Scientist: How can a small helical binder cover a surface where greasy side chains lie among charged ones, without stranding a charge away from water? That is the problem on this VRR-NUC domain-containing protein.

The target sequence is MIFPEWLKIYGEKDYRNKKCPVEDAELVTFINQLKKMYPDSFGRLVLHVPNEGKRRAHEVNNLKKKGALNKGASDIIIPGNPSLVIEIKRRDHTLSEWEDGQLDYLEASKRAGCFVCVCLGWEAAMMAFNDWRATHYPLKKPHDKSIQIDSF

The starting 70-residue minibinder is SDEELDRLVDEQLKESVDAHFRFLRAVGKHEADPGSEDAKAAAEKAFRENQQAAAKHGPYLQALVEREAQ

Backbone model:
């Protein structure tokens, strides 16, 4: 609801539309776009929490026994140097709920050096992804012997 | 080779998934016992290990991006 100053936000904080897509729809749209545009790279590597029906029962039961079931994990992670961590919310963020531990997870990820952001809708998530990719994984010219230097 | 890059990427993805779940478990333990300094320290350590695992991917991810852009 109130965004901490350390947390990068993509999207329009003032956008209001009670009929805007739910978080799961925004997540699916973003993942599908990423897999269409980058099927062999970022779309292959993205880690996302599928709907709850895809978790195996024994894994859930084991985590519950240990008191370790985590509600705060981010929906979207692209491993990298740094990793991209996206918490996707509805485009109208006032309609999204924040589960316990979500902010703690994001803050801990940022302290670990991840590129951490909240994205208000799938288009905002594409903007965050493009910023992260352009900064940390710029496309090189045909001279790949000039390693790692990025100028965009 | 392309086959070698694909194999290395698959191995890195497996390592990143494993590190990610260790991180989730450590956060869950800290949330279940927020007064424990040991649980807090373990969660912070798991955050760093998660980032270290991800950092190993950098050169391979760059190579994948460049291959895909061709």
């Amino acid at each position: 609801m109130i965004f901490p100053e350390w947390l990068k936000i993509y999207g329009e904080k003032d956008y209001r539309n009670k009929k805007c897509p739910v978080e799961d729809a925004e997540l699916v749209t973003f993942i599908n776009q990423l897999k269409k545009m980058y099927p062999d790279s970022f779309g292959r590597l993205v880690l996302h929490v599928p709907n709850e029906g895809k978790r195996r029962a024994h894994e859930v039961n084991n985590l519950k026994k240990k008191g370790a079931l985590n509600k705060g994990a981010s929906d979207i992670i692209i491993p990298g140097n740094p990793s991209l961590v996206i918490e996707i919310k509805r485009r109208d963020h006032t309609l999204s709920e924040w589960e316990d531990g979500q902010l703690d997870y994001l803050e801990a990820s940022k302290r670990a050096g991840c590129f951490v952001c909240v994205c208000l809708g799938w288009e905002a998530a594409m903007m965050a992804f493009n910023d992260w990719r352009a900064t940390h994984y710029p496309l090189k010219k045909p001279h790949d012997k000039s390693i790692q230097i990025d100028s965009f | 080779s392309d086959e070698e890059l694909d194999r290395l990427v698959d191995e890195q993805l497996k390592e990143s998934v494993d590190a990610h779940f260790r991180f989730l478990r450590a956060v869950g333990k800290h949330e279940a016992d927020p007064g424990s300094e040991d649980a807090k320290a373990a969660a912070e350590k798991a955050f760093r290990e998660n980032q270290q695992a991800a950092a190993k991917h950098g050169p391979y991810l760059q190579a994948l991006v460049e291959r895909e852009a061709q």

Colleague: We can compare substitutions, each made in the best design so far, the parent. Every structure and outcome here is predicted, with no binding measurements behind it.

Scientist: The first step is Arg48Leu in the binder's helix 2, where the arginine has no steady target contact. What happens?

Colleague: Predicted affinity is about the same. Leucine only grazes target Ala112, probably too little to matter.

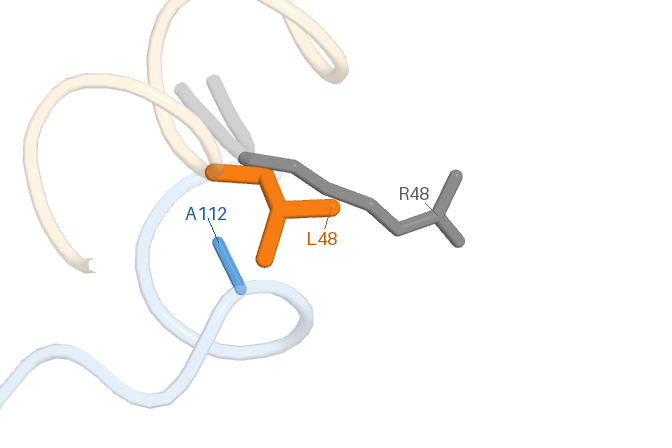
Arg48Leu beside target Ala112, with the old side chain gray, the new one orange and target residues blue. In every panel, a dashed line is a polar contact in that particular model; the text follows the consensus of the predictions, so the two can differ.

Scientist: What about Ser16Gln with Glu68Val? Ser16 rests on target Pro79, while Glu68 touches target Tyr38 and hydrogen-bonds to Ser41 and the Asp40 backbone.

Colleague: The pair underperforms in silico, with no reliable placement. Valine's side chain cannot make those hydrogen bonds, though either substitution could be responsible.

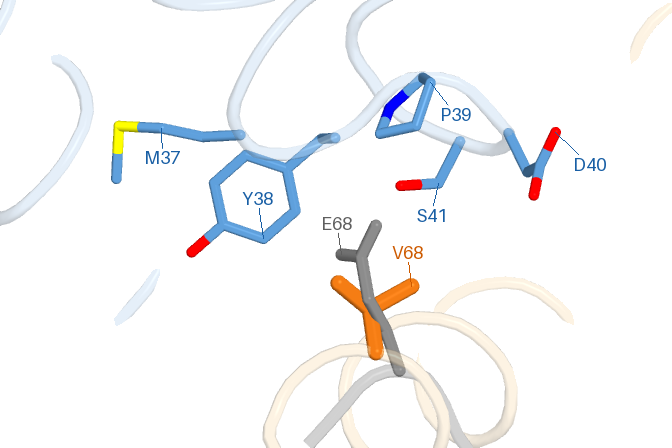
Glu68Val near target Tyr38, Asp40 and Ser41.

Scientist: And Phe47Leu with Leu61Phe? Phe47 touches target Ala112, and Leu61 sits against target Phe42, Leu45 and Tyr137.

Colleague: They come out level in the prediction. Leu47 adds target Ser109 while Phe61 loses Phe42, possibly an even trade.

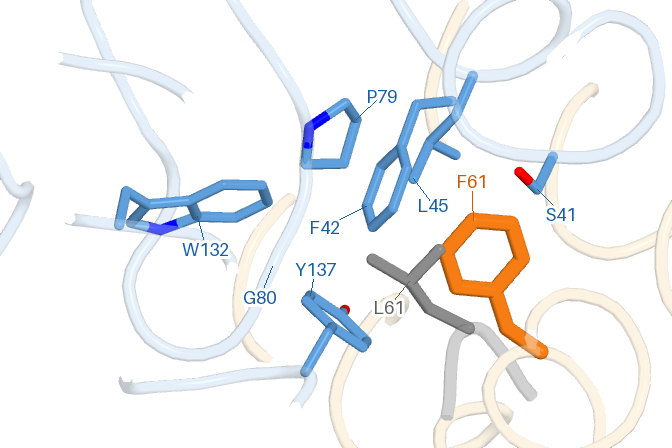
Leu61Phe among target Phe42, Leu45 and Tyr137.

Scientist: In helix 1, Leu13 touches target Leu45 and Val17 touches target Leu47. How do Leu13Met and Val17Tyr fare?

Colleague: Predicted affinity hardly moves. Both keep their partners, suggesting that they do much the same hydrophobic job.

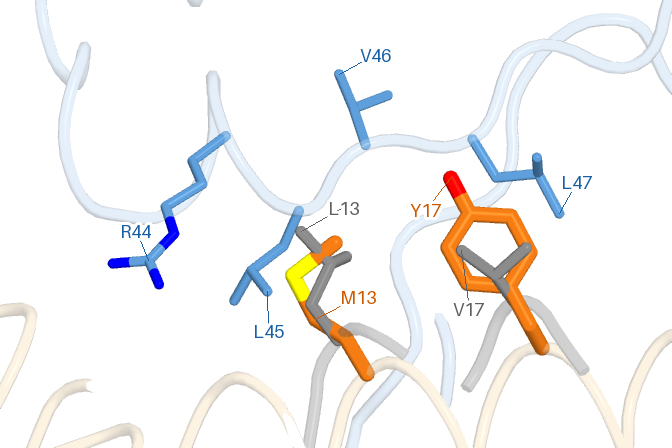
Val17Tyr and Leu13Met near target Leu45 and Leu47.

Scientist: What does Ala54Asn do, where alanine lies against target Gly80?

Colleague: It ties with the parent in silico. Asparagine also reaches target Asn81, but that extra loop contact seems to be worth little.

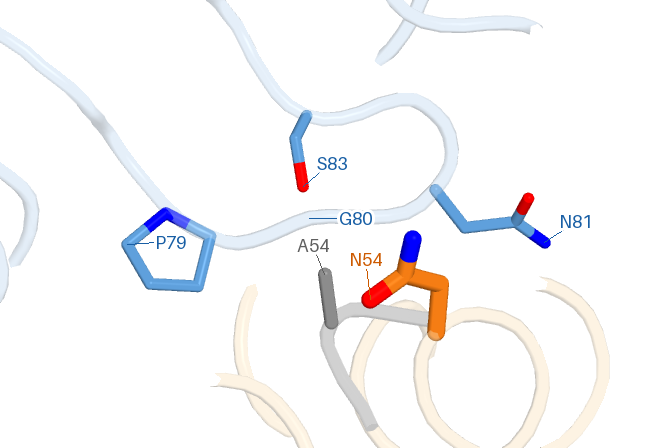
Ala54Asn beside target Gly80 and Asn81.

Scientist: And Gln62Asp with Val65Asn? Gln62 touches target Tyr137 and hydrogen-bonds to the Pro138 backbone, and Val65 meets target Phe42.

Colleague: The prediction is essentially unchanged, so the start remains the parent. Asp62 loses the backbone bond, while Asn65 bonds to target Arg133 and the Tyr137 backbone, perhaps compensating.

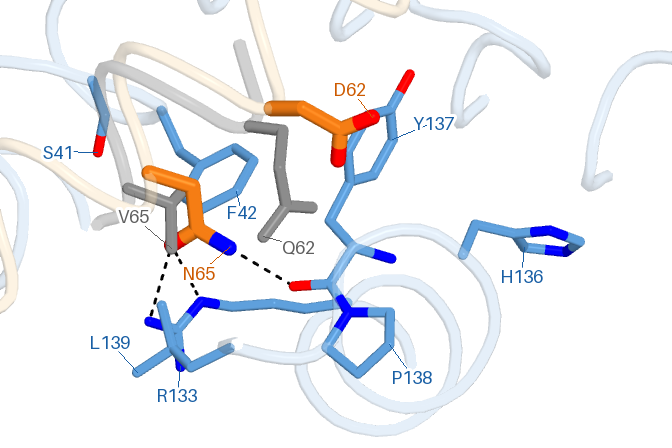
Val65Asn and Gln62Asp near target Phe42, Arg133, Tyr137 and Pro138.

Scientist: Next come Asp6Ala and Leu24Tyr. Asp6 forms a salt bridge with target Arg44. Leu24 touches target Ala73 and Tyr105, with a backbone hydrogen bond to Asn70.

Colleague: Predicted affinity is higher, and both are carried forward. Ala6 gives up the bridge, but Tyr24 adds target Leu69 and Ile77 and hydrogen-bonds to Tyr105. Its broad, polar-tipped ring plausibly outweighs the loss, although this step cannot separate the two.

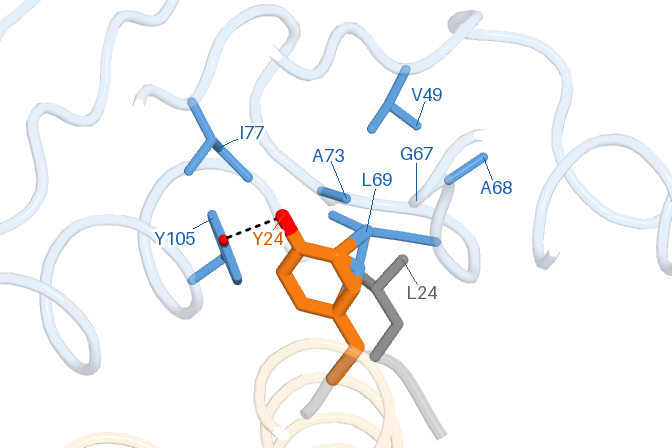
Leu24Tyr among target Leu69, Ala73, Ile77 and Tyr105.

Scientist: What about Leu13Ala alone, shortening the side chain that touches target Leu45?

Colleague: It comes out far ahead in the prediction and becomes the parent. The binder shifts: Ala13 and Val17 meet target Pro79, and His20 gains target Tyr105 and Ser109, while a few contacts go, including Tyr24 with target Leu69. A long side chain here, whether leucine or methionine, may keep helix 1 from settling this way.

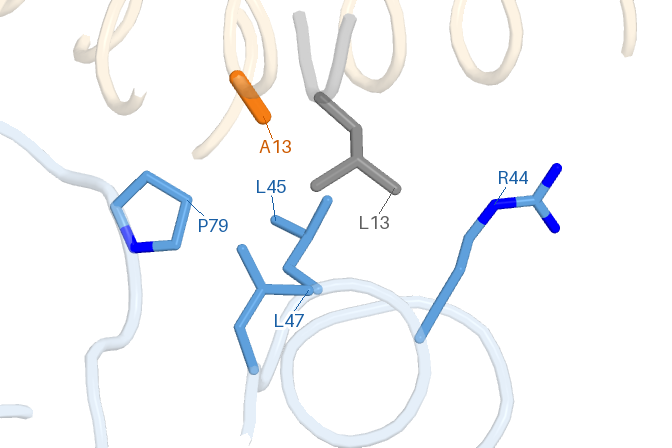
Leu13Ala near target Leu45 and Pro79.

Scientist: And Ala32Ser with Leu64Pro? Ala32 has no lasting target contact, and Leu64 leans on target Ser41.

Colleague: Predicted affinity is far lower, and no dependable complex emerges. Proline lacks the backbone hydrogen-bond donor that a helix uses, so distortion of helix 2 is my suspicion.

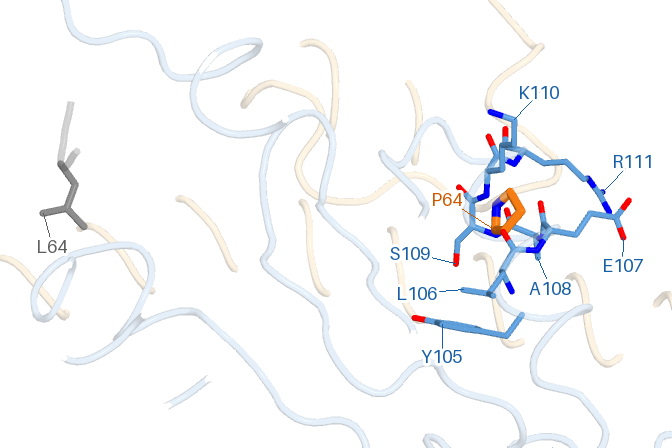
Leu64Pro, with the variant overlaid on the parent's pose and target Tyr105 through Arg111 drawn.

Scientist: Leu61Phe now comes with Ala69Glu. Leu61 still meets target Phe42, Leu45 and Tyr137, and Ala69 touches target Leu139.

Colleague: This variant underperforms badly in silico, and its placement is uncertain. Phe61 is tolerated in the earlier pairing, which casts suspicion on a charge beside Leu139, but the shifted parent might also have less room for the ring.

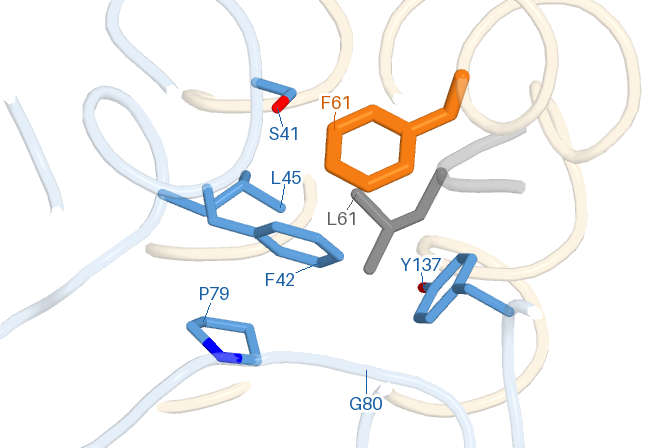
Leu61Phe beside target Phe42, Leu45 and Tyr137.

Scientist: How about Ala54Val with Gln62Trp? Ala54 now touches target Asn81, and Gln62 contacts target Tyr137 and Pro138.

Colleague: They fall far behind in the prediction. Added bulk could crowd either loop, but there is no trustworthy pose to show the cause.

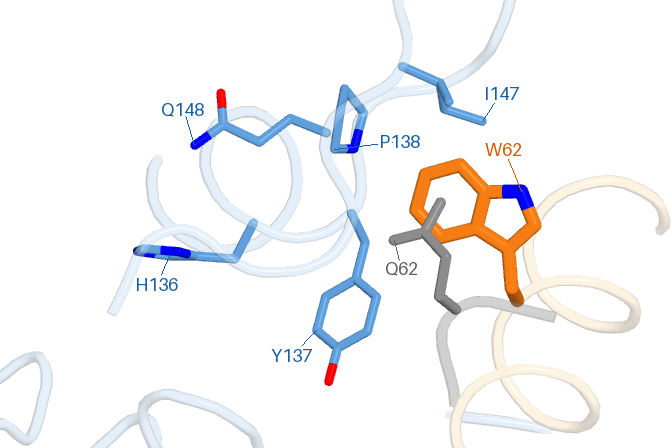
Gln62Trp near target His136, Tyr137 and Pro138.

Scientist: And Ala55Lys with Leu61Glu? Ala55 just brushes target Asn81, and Leu61 covers the target's Phe42, Leu45 and Tyr137 patch.

Colleague: Predicted affinity is much lower, with no convincing arrangement. Burying a carboxylate in that hydrophobic patch is probably costly, though the lysine may contribute.

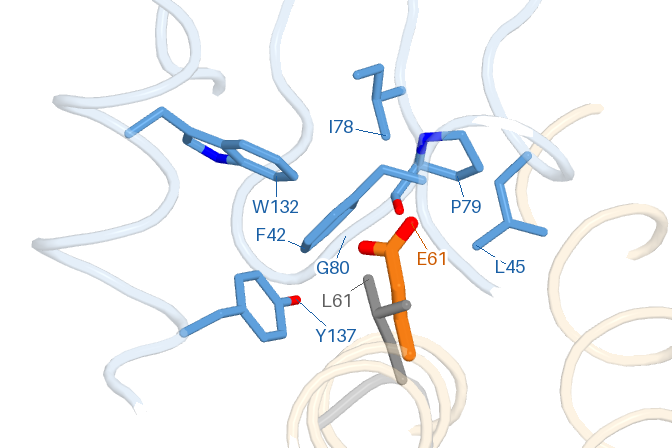
Leu61Glu, overlaid on the parent's pose, among target Phe42, Leu45 and Tyr137.

Scientist: What of Ala6Asp with Ala43Glu? Ala6 hardly reaches target Arg44, and Ala43, in helix 2, has no steady partner.

Colleague: The pair outperforms the parent in silico, and both are kept. Asp6 restores the Arg44 salt bridge, and Glu43 takes over from binder Glu31 in bridging target Arg111. Matching acids to arginines likely helps, though neither can be credited alone.

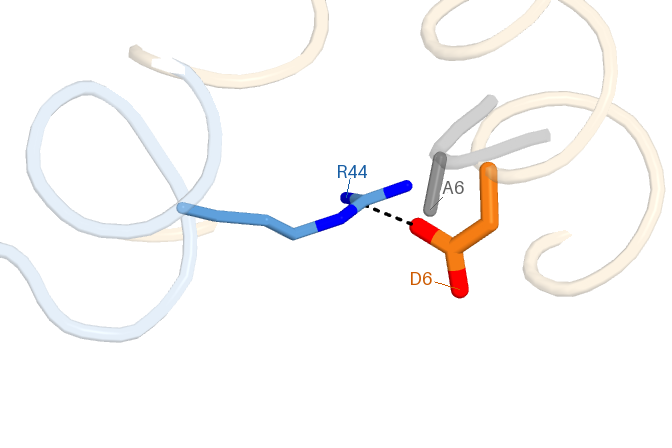
Ala6Asp beside target Arg44.

Scientist: Then Phe23Met with Gln51Val? Phe23 covers target Ala108 and Ala112, and Gln51 hydrogen-bonds to the Ala112 backbone.

Colleague: It is a draw in the prediction, so the parent stays. Met23 keeps only Ala108 and Val51 loses the bond, but new contacts, including a hydrogen bond from binder His20 to target Ser109, may compensate.

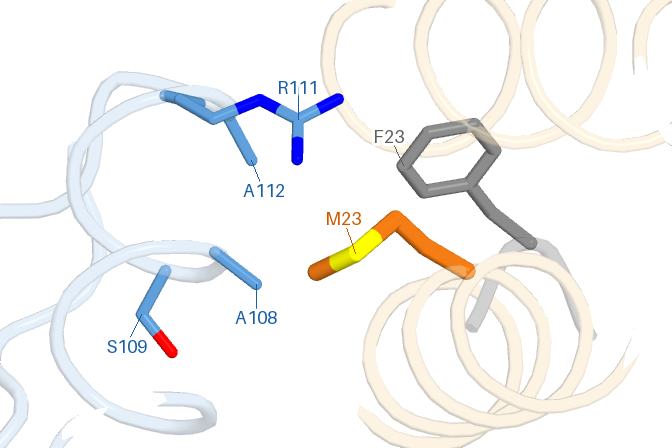
Phe23Met near target Ala108 and Ala112.

Scientist: And Tyr24Leu with His57Phe? Tyr24 now lies on target Tyr105 and Ala108. His57 touches target Pro79 and Gly80 and bonds to the Pro79 backbone.

Colleague: Predicted affinity is lower. Both keep their packing partners, but Phe57 cannot make the bond, the binder shifts, and its His20 loses target Tyr105. Those lost polar contacts may explain the drop.

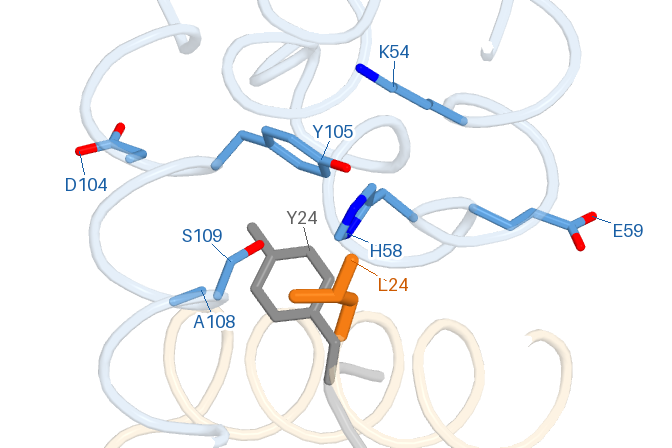
Tyr24Leu near target Tyr105 and Ala108.

Scientist: What about Tyr24Val, at that same Tyr105 and Ala108 contact, with Ala54Leu, where alanine skims target Gly80 and Asn81?

Colleague: They come out behind in the prediction. Val24 keeps both partners and adds target Asn70, Leu54 touches Asn81, and binder Phe23 loses Ala108. The contacts offer no clear explanation.

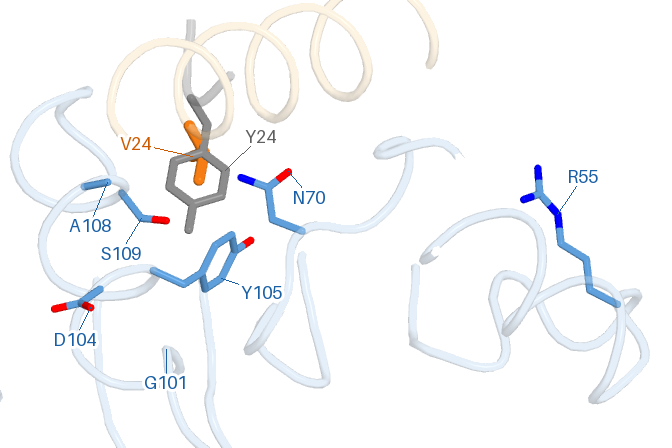
Tyr24Val among target Asn70, Tyr105 and Ala108.

Scientist: And Asp6Arg with Tyr24Ala, changing both the bridge to target Arg44 and the ring on target Tyr105 and Ala108?

Colleague: Predicted affinity is far lower. Arg6 pairs with target Asp40 instead, and Ala24 keeps only Tyr105. The binder shifts, and its Gln51 and His57 lose their bonds to the target backbone. Charge reversal and lost packing probably both contribute.

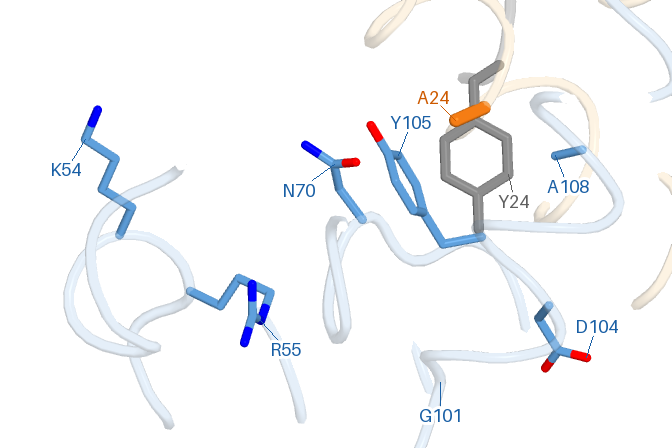
Tyr24Ala near target Tyr105 and Ala108.

Scientist: Which design ranks best overall?

Colleague: The one carrying Leu13Ala, Leu24Tyr and Ala43Glu, with Asp6 restored. It comes out far ahead of the start in the prediction, with a confidently modelled interface.

Its sequence is SDEELDRLVDEQAKESVDAHFRFYRAVGKHEADPGSEDAKAAEEKAFRENQQAAAKHGPYLQALVEREAQ

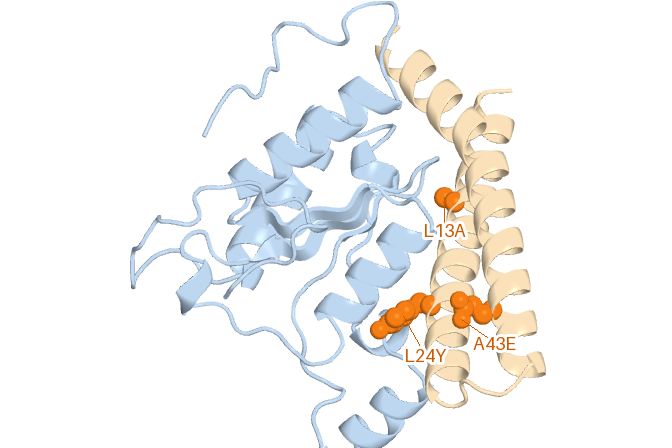
The whole final complex, with the target pale blue, the binder pale orange and side chains that differ from the start as orange spheres.

Scientist: So what does this target want from a binder?

Colleague: The predictions favor a small residue at binder position 13 against target Pro79, the only gain traced to a single substitution. They also favor acids facing target arginines, with Asp6 and Asp10 at Arg44 and Glu43 at Arg111, and Tyr24 joining His20 and Phe21 around target Tyr105, though that evidence comes from paired substitutions and modelled contacts.

Along helix 2, the favored design uses Gln51, His57 and Glu68 to hydrogen-bond to the target backbone, while Leu61, Val65 and Ala69 cover target Phe42, Tyr137 and Leu139. With the same caution about pairs, the predictions argue against proline within that helix, acids at 61 or 69, arginine at 6, a smaller residue at 24, and added bulk at 54 and 62 together.